Recognition of a DUF547 domain-containing protein by a helical minibinder

The binder covers two parts of a DUF547 domain-containing protein from Acidobacteriota: a largely hydrophobic, helical stretch near the N-terminus, and a surface of loops and helices that mixes nonpolar and charged side chains.

Target sequence: MFHRVFRPAALVLAGGILLWPHAEELSAQQSATPTDVGMHAALDLVLDTYVREGLVYYRALRSERGRLDAYASNLDVPAASFERWSKPEQAAFWLNAYNAIVLRTVINAYPIKGTSSQYPSNSIQHVAGAFTRTHRIGGRLISLEAIEKQVLPTFDDPRMYFALGRGSLGGGRLRSEAFTAGRLEQQLSVVAAECVQRNECFRYDPDADRIEISPVFGWREAEFTRVWKGDPDTFAKRSPIELAVLQMVLPHVLPSEGRGLRRNTFAVSYSSYDWRLNDLTDGGPR

Starting binder, 87 residues in three helices: MSPVERLKAMLKKNKDLLDKIMELMRSEDPEYKEAVEDFLFLSKVVGEQYIHIMRNYPGERKEASKLFREAKKKLLDLIEELIEELS

In silico complex, binder last:
Amino acid sequence: MFHRVFRPAALVLAGGILLWPHAEELSAQQSATPTDVGMHAALDLVLDTYVREGLVYYRALRSERGRLDAYASNLDVPAASFERWSKPEQAAFWLNAYNAIVLRTVINAYPIKGTSSQYPSNSIQHVAGAFTRTHRIGGRLISLEAIEKQVLPTFDDPRMYFALGRGSLGGGRLRSEAFTAGRLEQQLSVVAAECVQRNECFRYDPDADRIEISPVFGWREAEFTRVWKGDPDTFAKRSPIELAVLQMVLPHVLPSEGRGLRRNTFAVSYSSYDWRLNDLTDGGPR
Amino acid sequence: MSPVERLKAMLKKNKDLLDKIMELMRSEDPEYKEAVEDFLFLSKVVGEQYIHIMRNYPGERKEASKLFREAKKKLLDLIEELIEELS
């Protein structure tokens, strides 16, 4: 009785592990696969060098800023050319431009030492005009705020709001790679998955029957709810933003967590946004 | 934490789920079915993290490959022991 019931499950466990990629196959692929970073090559190298799990060696980057500055100086691509780019090319460009400008904004003021009690003393929020000053990008004068509120909505992909490194711990995790048109879908899928699995945008406590969600969902509520309608039959009497959040997170939770959420009994609250600088000040890449 | 440190943490969680499944099966607790589904999901996510490291972090490839290979062997050895116990 015992071994008959559990033997199929044990074989299924083995099957799951046997599907793992082989190290030798990936090593061969990696040596043959070119990178497609294109114009973003300098930023890709900066992010790979100075960013670890969303934290930035800002002091080291400030000391060796030439590559970042060279990248930023090329962001004013002619509008006529830019308008002919594919939507994925445009989306990757705007995400990379935003993140590069944030990095430059921080290192221009580093170390940040604000005196207002409204924000942590090292916060980017103490940098005057950090999100509101304009830059020549993609043939226009535009601020970081305008990129987030006016440009990104045109791509109909709210995962992008968690791809923005806002110079803070509370934002989406800044990646150690540049976005590219060819990998954009995969990169944004990872952004969404990490946001859920690392509890950065979403935390589910099944024992408390509660979820906490990022304030970013509230800031961009119109954009999330326009694009993602969710499943109002399964999640009866939920608000539009709650339905949109569930649509984003359900593919990335454990199956047992998904079943728990589908009971539709959880309470919802917003977490507070952590404005501390995403600074990594120890040894660094050098 | 680095991408490799994240892989290491995910591999530990995957092992912990397997240990839980083995305990539930030995105690004949039907909750093992739910834990098996979670294990299979997390195993897929671990594989995706490994591919991500190998494609995007050349400086971490050797360490990631070693961790992944050792974890695969250990998990398969434990599953084979479990299958033998159930035979």

All structures and outcomes here are computed predictions that await experimental confirmation. Mutations always refer to the binder, and each variant is built from and compared with the template, the best design so far.

1. With E37T/F39L, both in helix 2, the modelled interface deteriorates sharply. In the template, E37 forms a salt bridge with target R259, while F39 rests against target L13 and I17. The variant cannot be placed reliably on the target, so either the lost charge or the lost ring could be responsible.

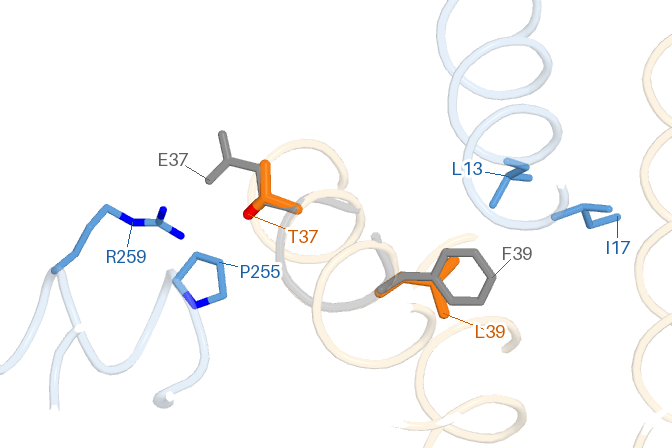
E37T/F39L near target L13, I17, P255 and R259, with old side chains gray, new ones orange and target residues blue. Here and below, any dashes link polar atoms that lie close in one sampled model; the text follows the consensus of the predictions, so the two can differ.

2. Y57Q/L75W is predicted to bind far worse. Binder Y57, in a loop, originally touches target S176, and L75 in helix 3 meets target I17 and W20. Tryptophan may crowd that hydrophobic contact, but no dependable binding geometry emerges, and the loop change could also matter.

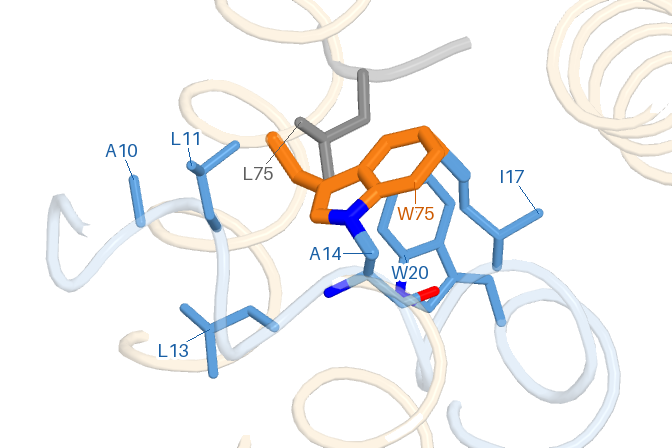
L75W among target L13, A14, I17 and W20.

3. R26K leaves predicted binding essentially unchanged. Neither side chain holds a steady target contact from this helix 1 position, and the positive charge is conserved. New contacts elsewhere, with target E177 and Q186, bring no net benefit, and the starting design remains the template.

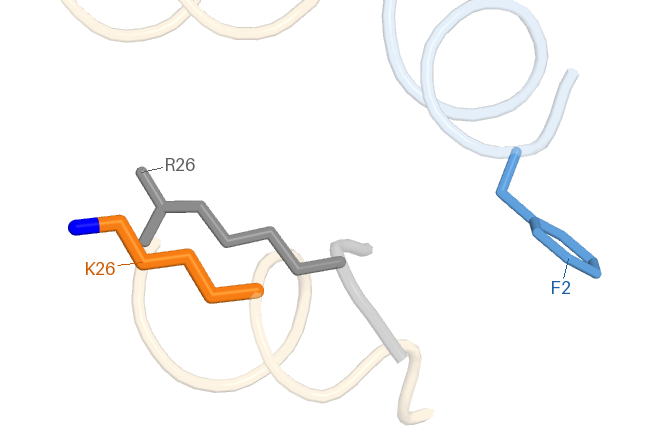
R26K shown with target F2.

4. F41W/G47K, in helix 2, improves the modelled interface and becomes the template. W41 lies along target H252 through P255, as phenylalanine does, but offers a broader ring. K47 settles against target W20 and P21, which glycine only grazes, plausibly using the hydrocarbon part of its side chain. Fuller packing at either site could explain the gain.

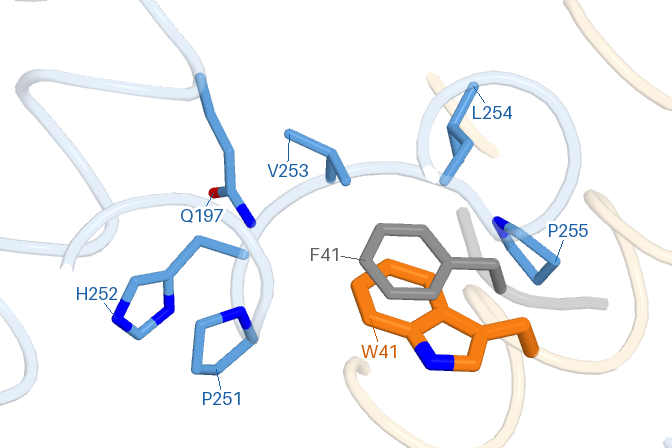
F41W beside target H252, V253, L254 and P255.

5. After E28Q, predicted binding is about the same, and the template is kept. Glutamate and glutamine both lean on target F2 from a binder loop, suggesting that this contact has little use for the negative charge.

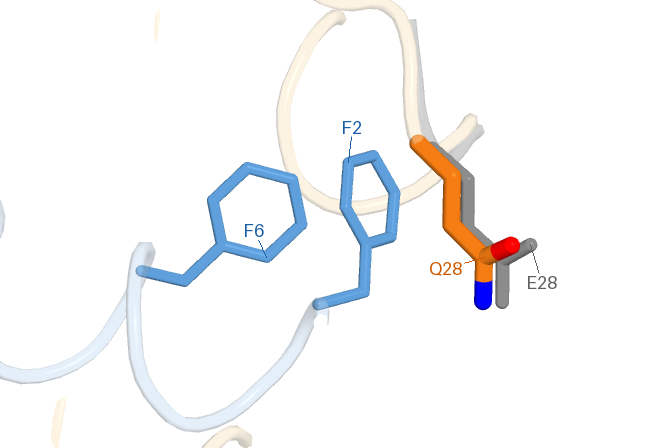
E28Q with target F2 and F6.

6. N14L/F68L makes no appreciable difference to the quality of the modelled interface and is set aside. In helix 1, L14 packs against target W20, which asparagine scarcely reaches. In helix 3, L68 keeps phenylalanine's contact with target W20 but loses target P21. The two changes may offset each other.

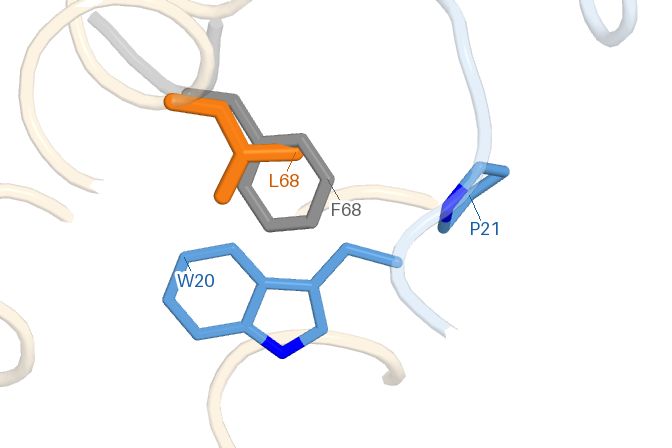
F68L next to target W20 and P21.

7. R6N/E28R/F68L/L75M is predicted to bind about as well as the template, which stays. In helix 1, N6 still touches target E194 but gives up arginine's salt bridge to it and its contact with target V190. R28 leaves target F2 for target F6 and a hydrogen bond to target H3, while L68 and M75 both remain on target W20. The salt bridge may be dispensable, or its loss compensated.

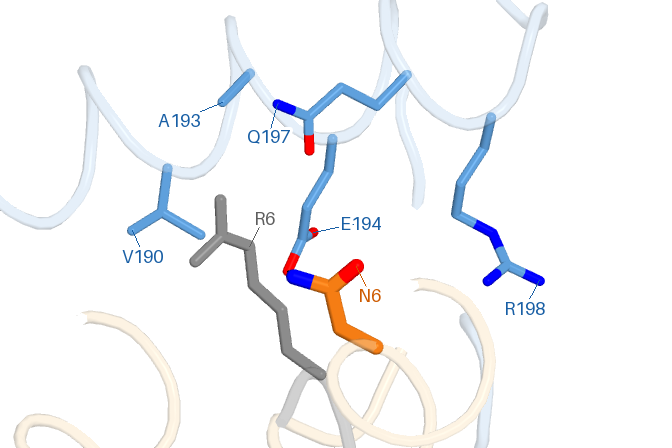
R6N facing target V190, A193 and E194.

8. The modelled interface improves with A9K/I21T/E28G/E84K, and all four mutations are carried forward. In helix 1, K9 forms a salt bridge with target E53 where alanine has no steady partner, although it also approaches the positive target R173. T21 preserves the contact with target L13, G28 relinquishes target F2, and position 84 in helix 3 stays unengaged. The new ion pair is a plausible cause, but it is not tested alone.

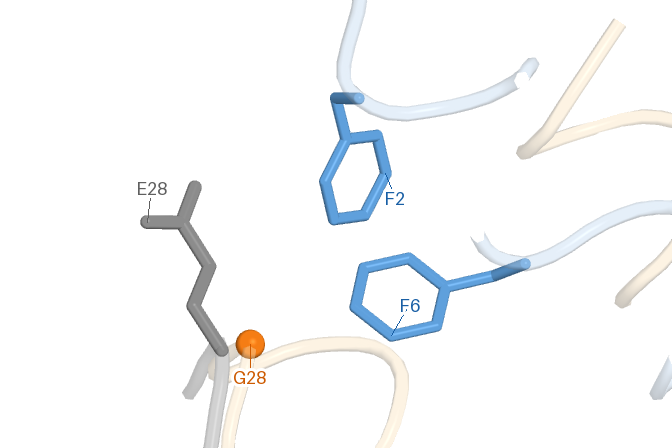
E28G with target F2 and F6.

9. For R6H/D38E/K47R/I79R, predicted binding is much worse, and the model finds no convincing arrangement of the complex. In the template, D38 in helix 2 hydrogen-bonds to the backbone and side chain of target S256, and I79 in helix 3 sits against target L13 and A14. Glutamate may be too long for the first site and arginine too polar for the second. The other mutations put the salt bridge to target E194 and the packing on target W20 and P21 at risk.

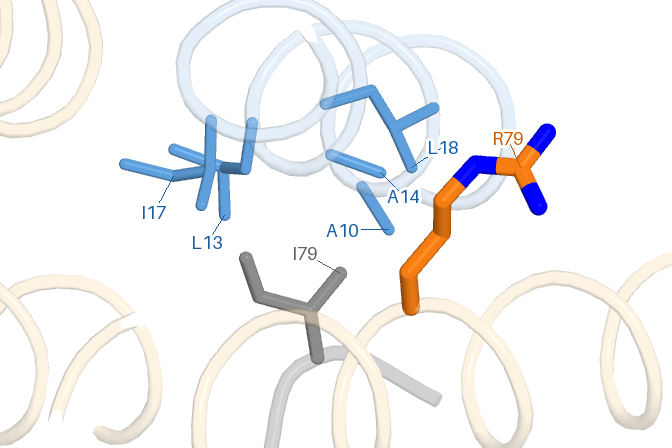
I79R, with the variant overlaid on the template's pose, near target A10, L13, A14 and I17.

10. M1L/N14D/E37K/Y57R makes the modelled interface deteriorate severely, leaving the new contacts uncertain and the template in place. Binder M1 and N14 only brush the target beforehand, whereas E37 pairs with target R259 and Y57 hydrogen-bonds to target E177 and touches target R183. K37 and R57 would each bring positive charge near a target arginine, so repulsion is a reasonable suspect.

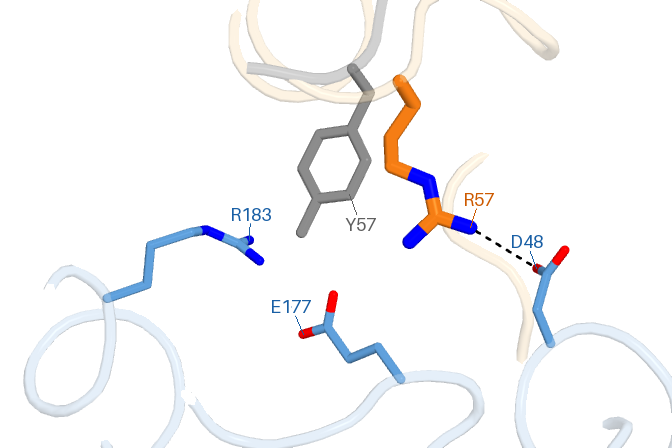
Y57R near target E177 and R183.

11. R61T/I83L, in helix 3, has a neutral effect on predicted binding and is not retained. T61 loses arginine's hydrogen bond to target Q30, while L83 covers target A10 and L11 just as isoleucine does. That hydrogen bond appears to contribute little.

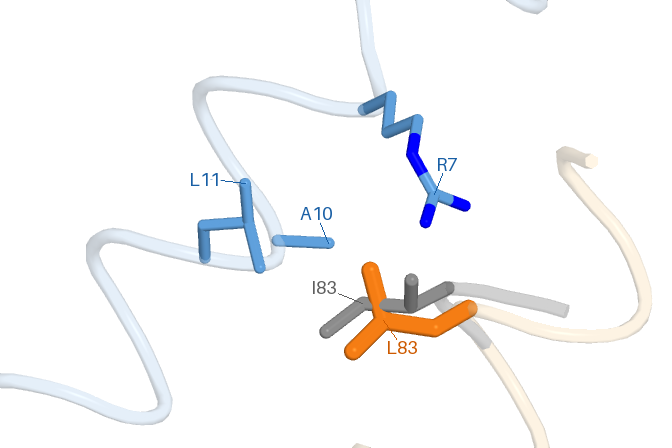
I83L beside target R7, A10 and L11.

12. R6F is predicted to bind far better and becomes the template. Arginine touches target V190 and pairs with target E194; phenylalanine lies against both and also reaches target A193. Nearby, binder M1 gains backbone hydrogen bonds to target L174 and S176. This single mutation accounts for the improvement, probably because a ring covering the helix face is worth more than the salt bridge and helps seat the binder's N-terminus.

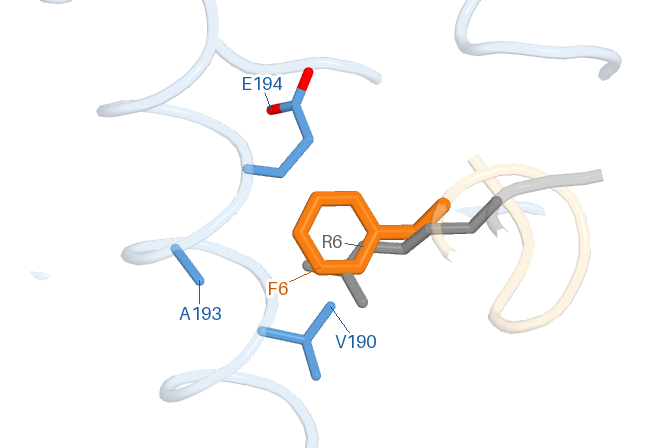
R6F against target V190, A193 and E194.

13. Under S2H/E5N/F6S/E34Y the modelled interface deteriorates, so the template stands. S6 loses the ring's contacts, N5 loses a hydrogen bond to the backbone of target E53, and binder M1 loses its backbone bonds to the target. In helix 2, Y34 touches target R259 but cannot keep glutamate's salt bridge. Binder H2 gains packing against target S176, evidently too little to compensate. Removing the ring probably contributes, though its share is unknown.

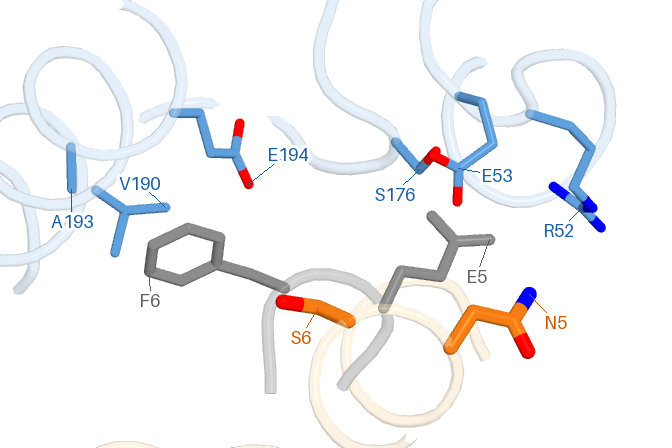
E5N/F6S with target R52, E53, V190, A193 and E194.

14. F6R/W41F is predicted to bind much worse and is not adopted. R6 recovers the salt bridge with target E194 but leaves target A193, and F41 retains target L254 and P255 while losing target H252 and V253. Given variant 12, the reversal at position 6 could explain much of the decline, leaving the separate value of W41 unresolved.

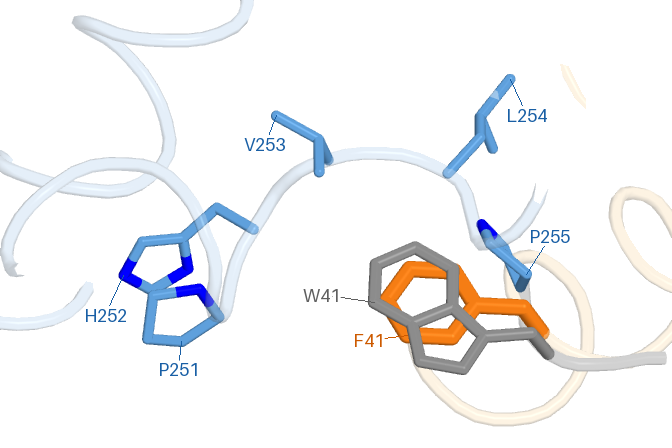
W41F alongside target H252, V253, L254 and P255.

The best design overall is variant 12, which carries R6F/A9K/I21T/E28G/F41W/G47K/E84K and is predicted to bind far better than the start, with a confidently modelled interface.

Final sequence: MSPVEFLKKMLKKNKDLLDKTMELMRSGDPEYKEAVEDFLWLSKVVKEQYIHIMRNYPGERKEASKLFREAKKKLLDLIEELIKELS

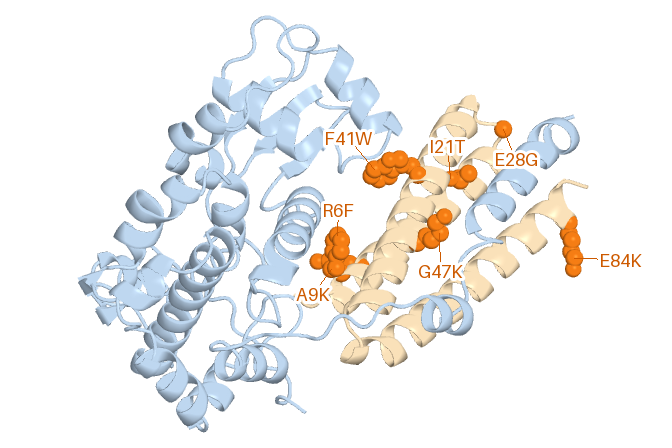
The final complex, with the target pale blue, the binder pale orange and side chains that differ from the start as orange spheres.

The predictions most clearly favor phenylalanine at binder position 6, against target V190, A193 and E194. They also favor W41 along target H252 to P255, K47 on target W20 and P21, and K9 opposite target E53, although each is supported only in combination. The preferred models keep hydrophobic F39, L75 and I79 on the target's N-terminal stretch, acidic E34 and E37 beside target R259, a short D38 at target S256, and Y57 by target E177. Binder positions 26 and 28 appear tolerant. Judging from combined mutations, the changes to avoid are removing or reversing the charge at 37, replacing the ring at 57 with a flexible polar side chain, and adding bulk at 75 or charge at 79.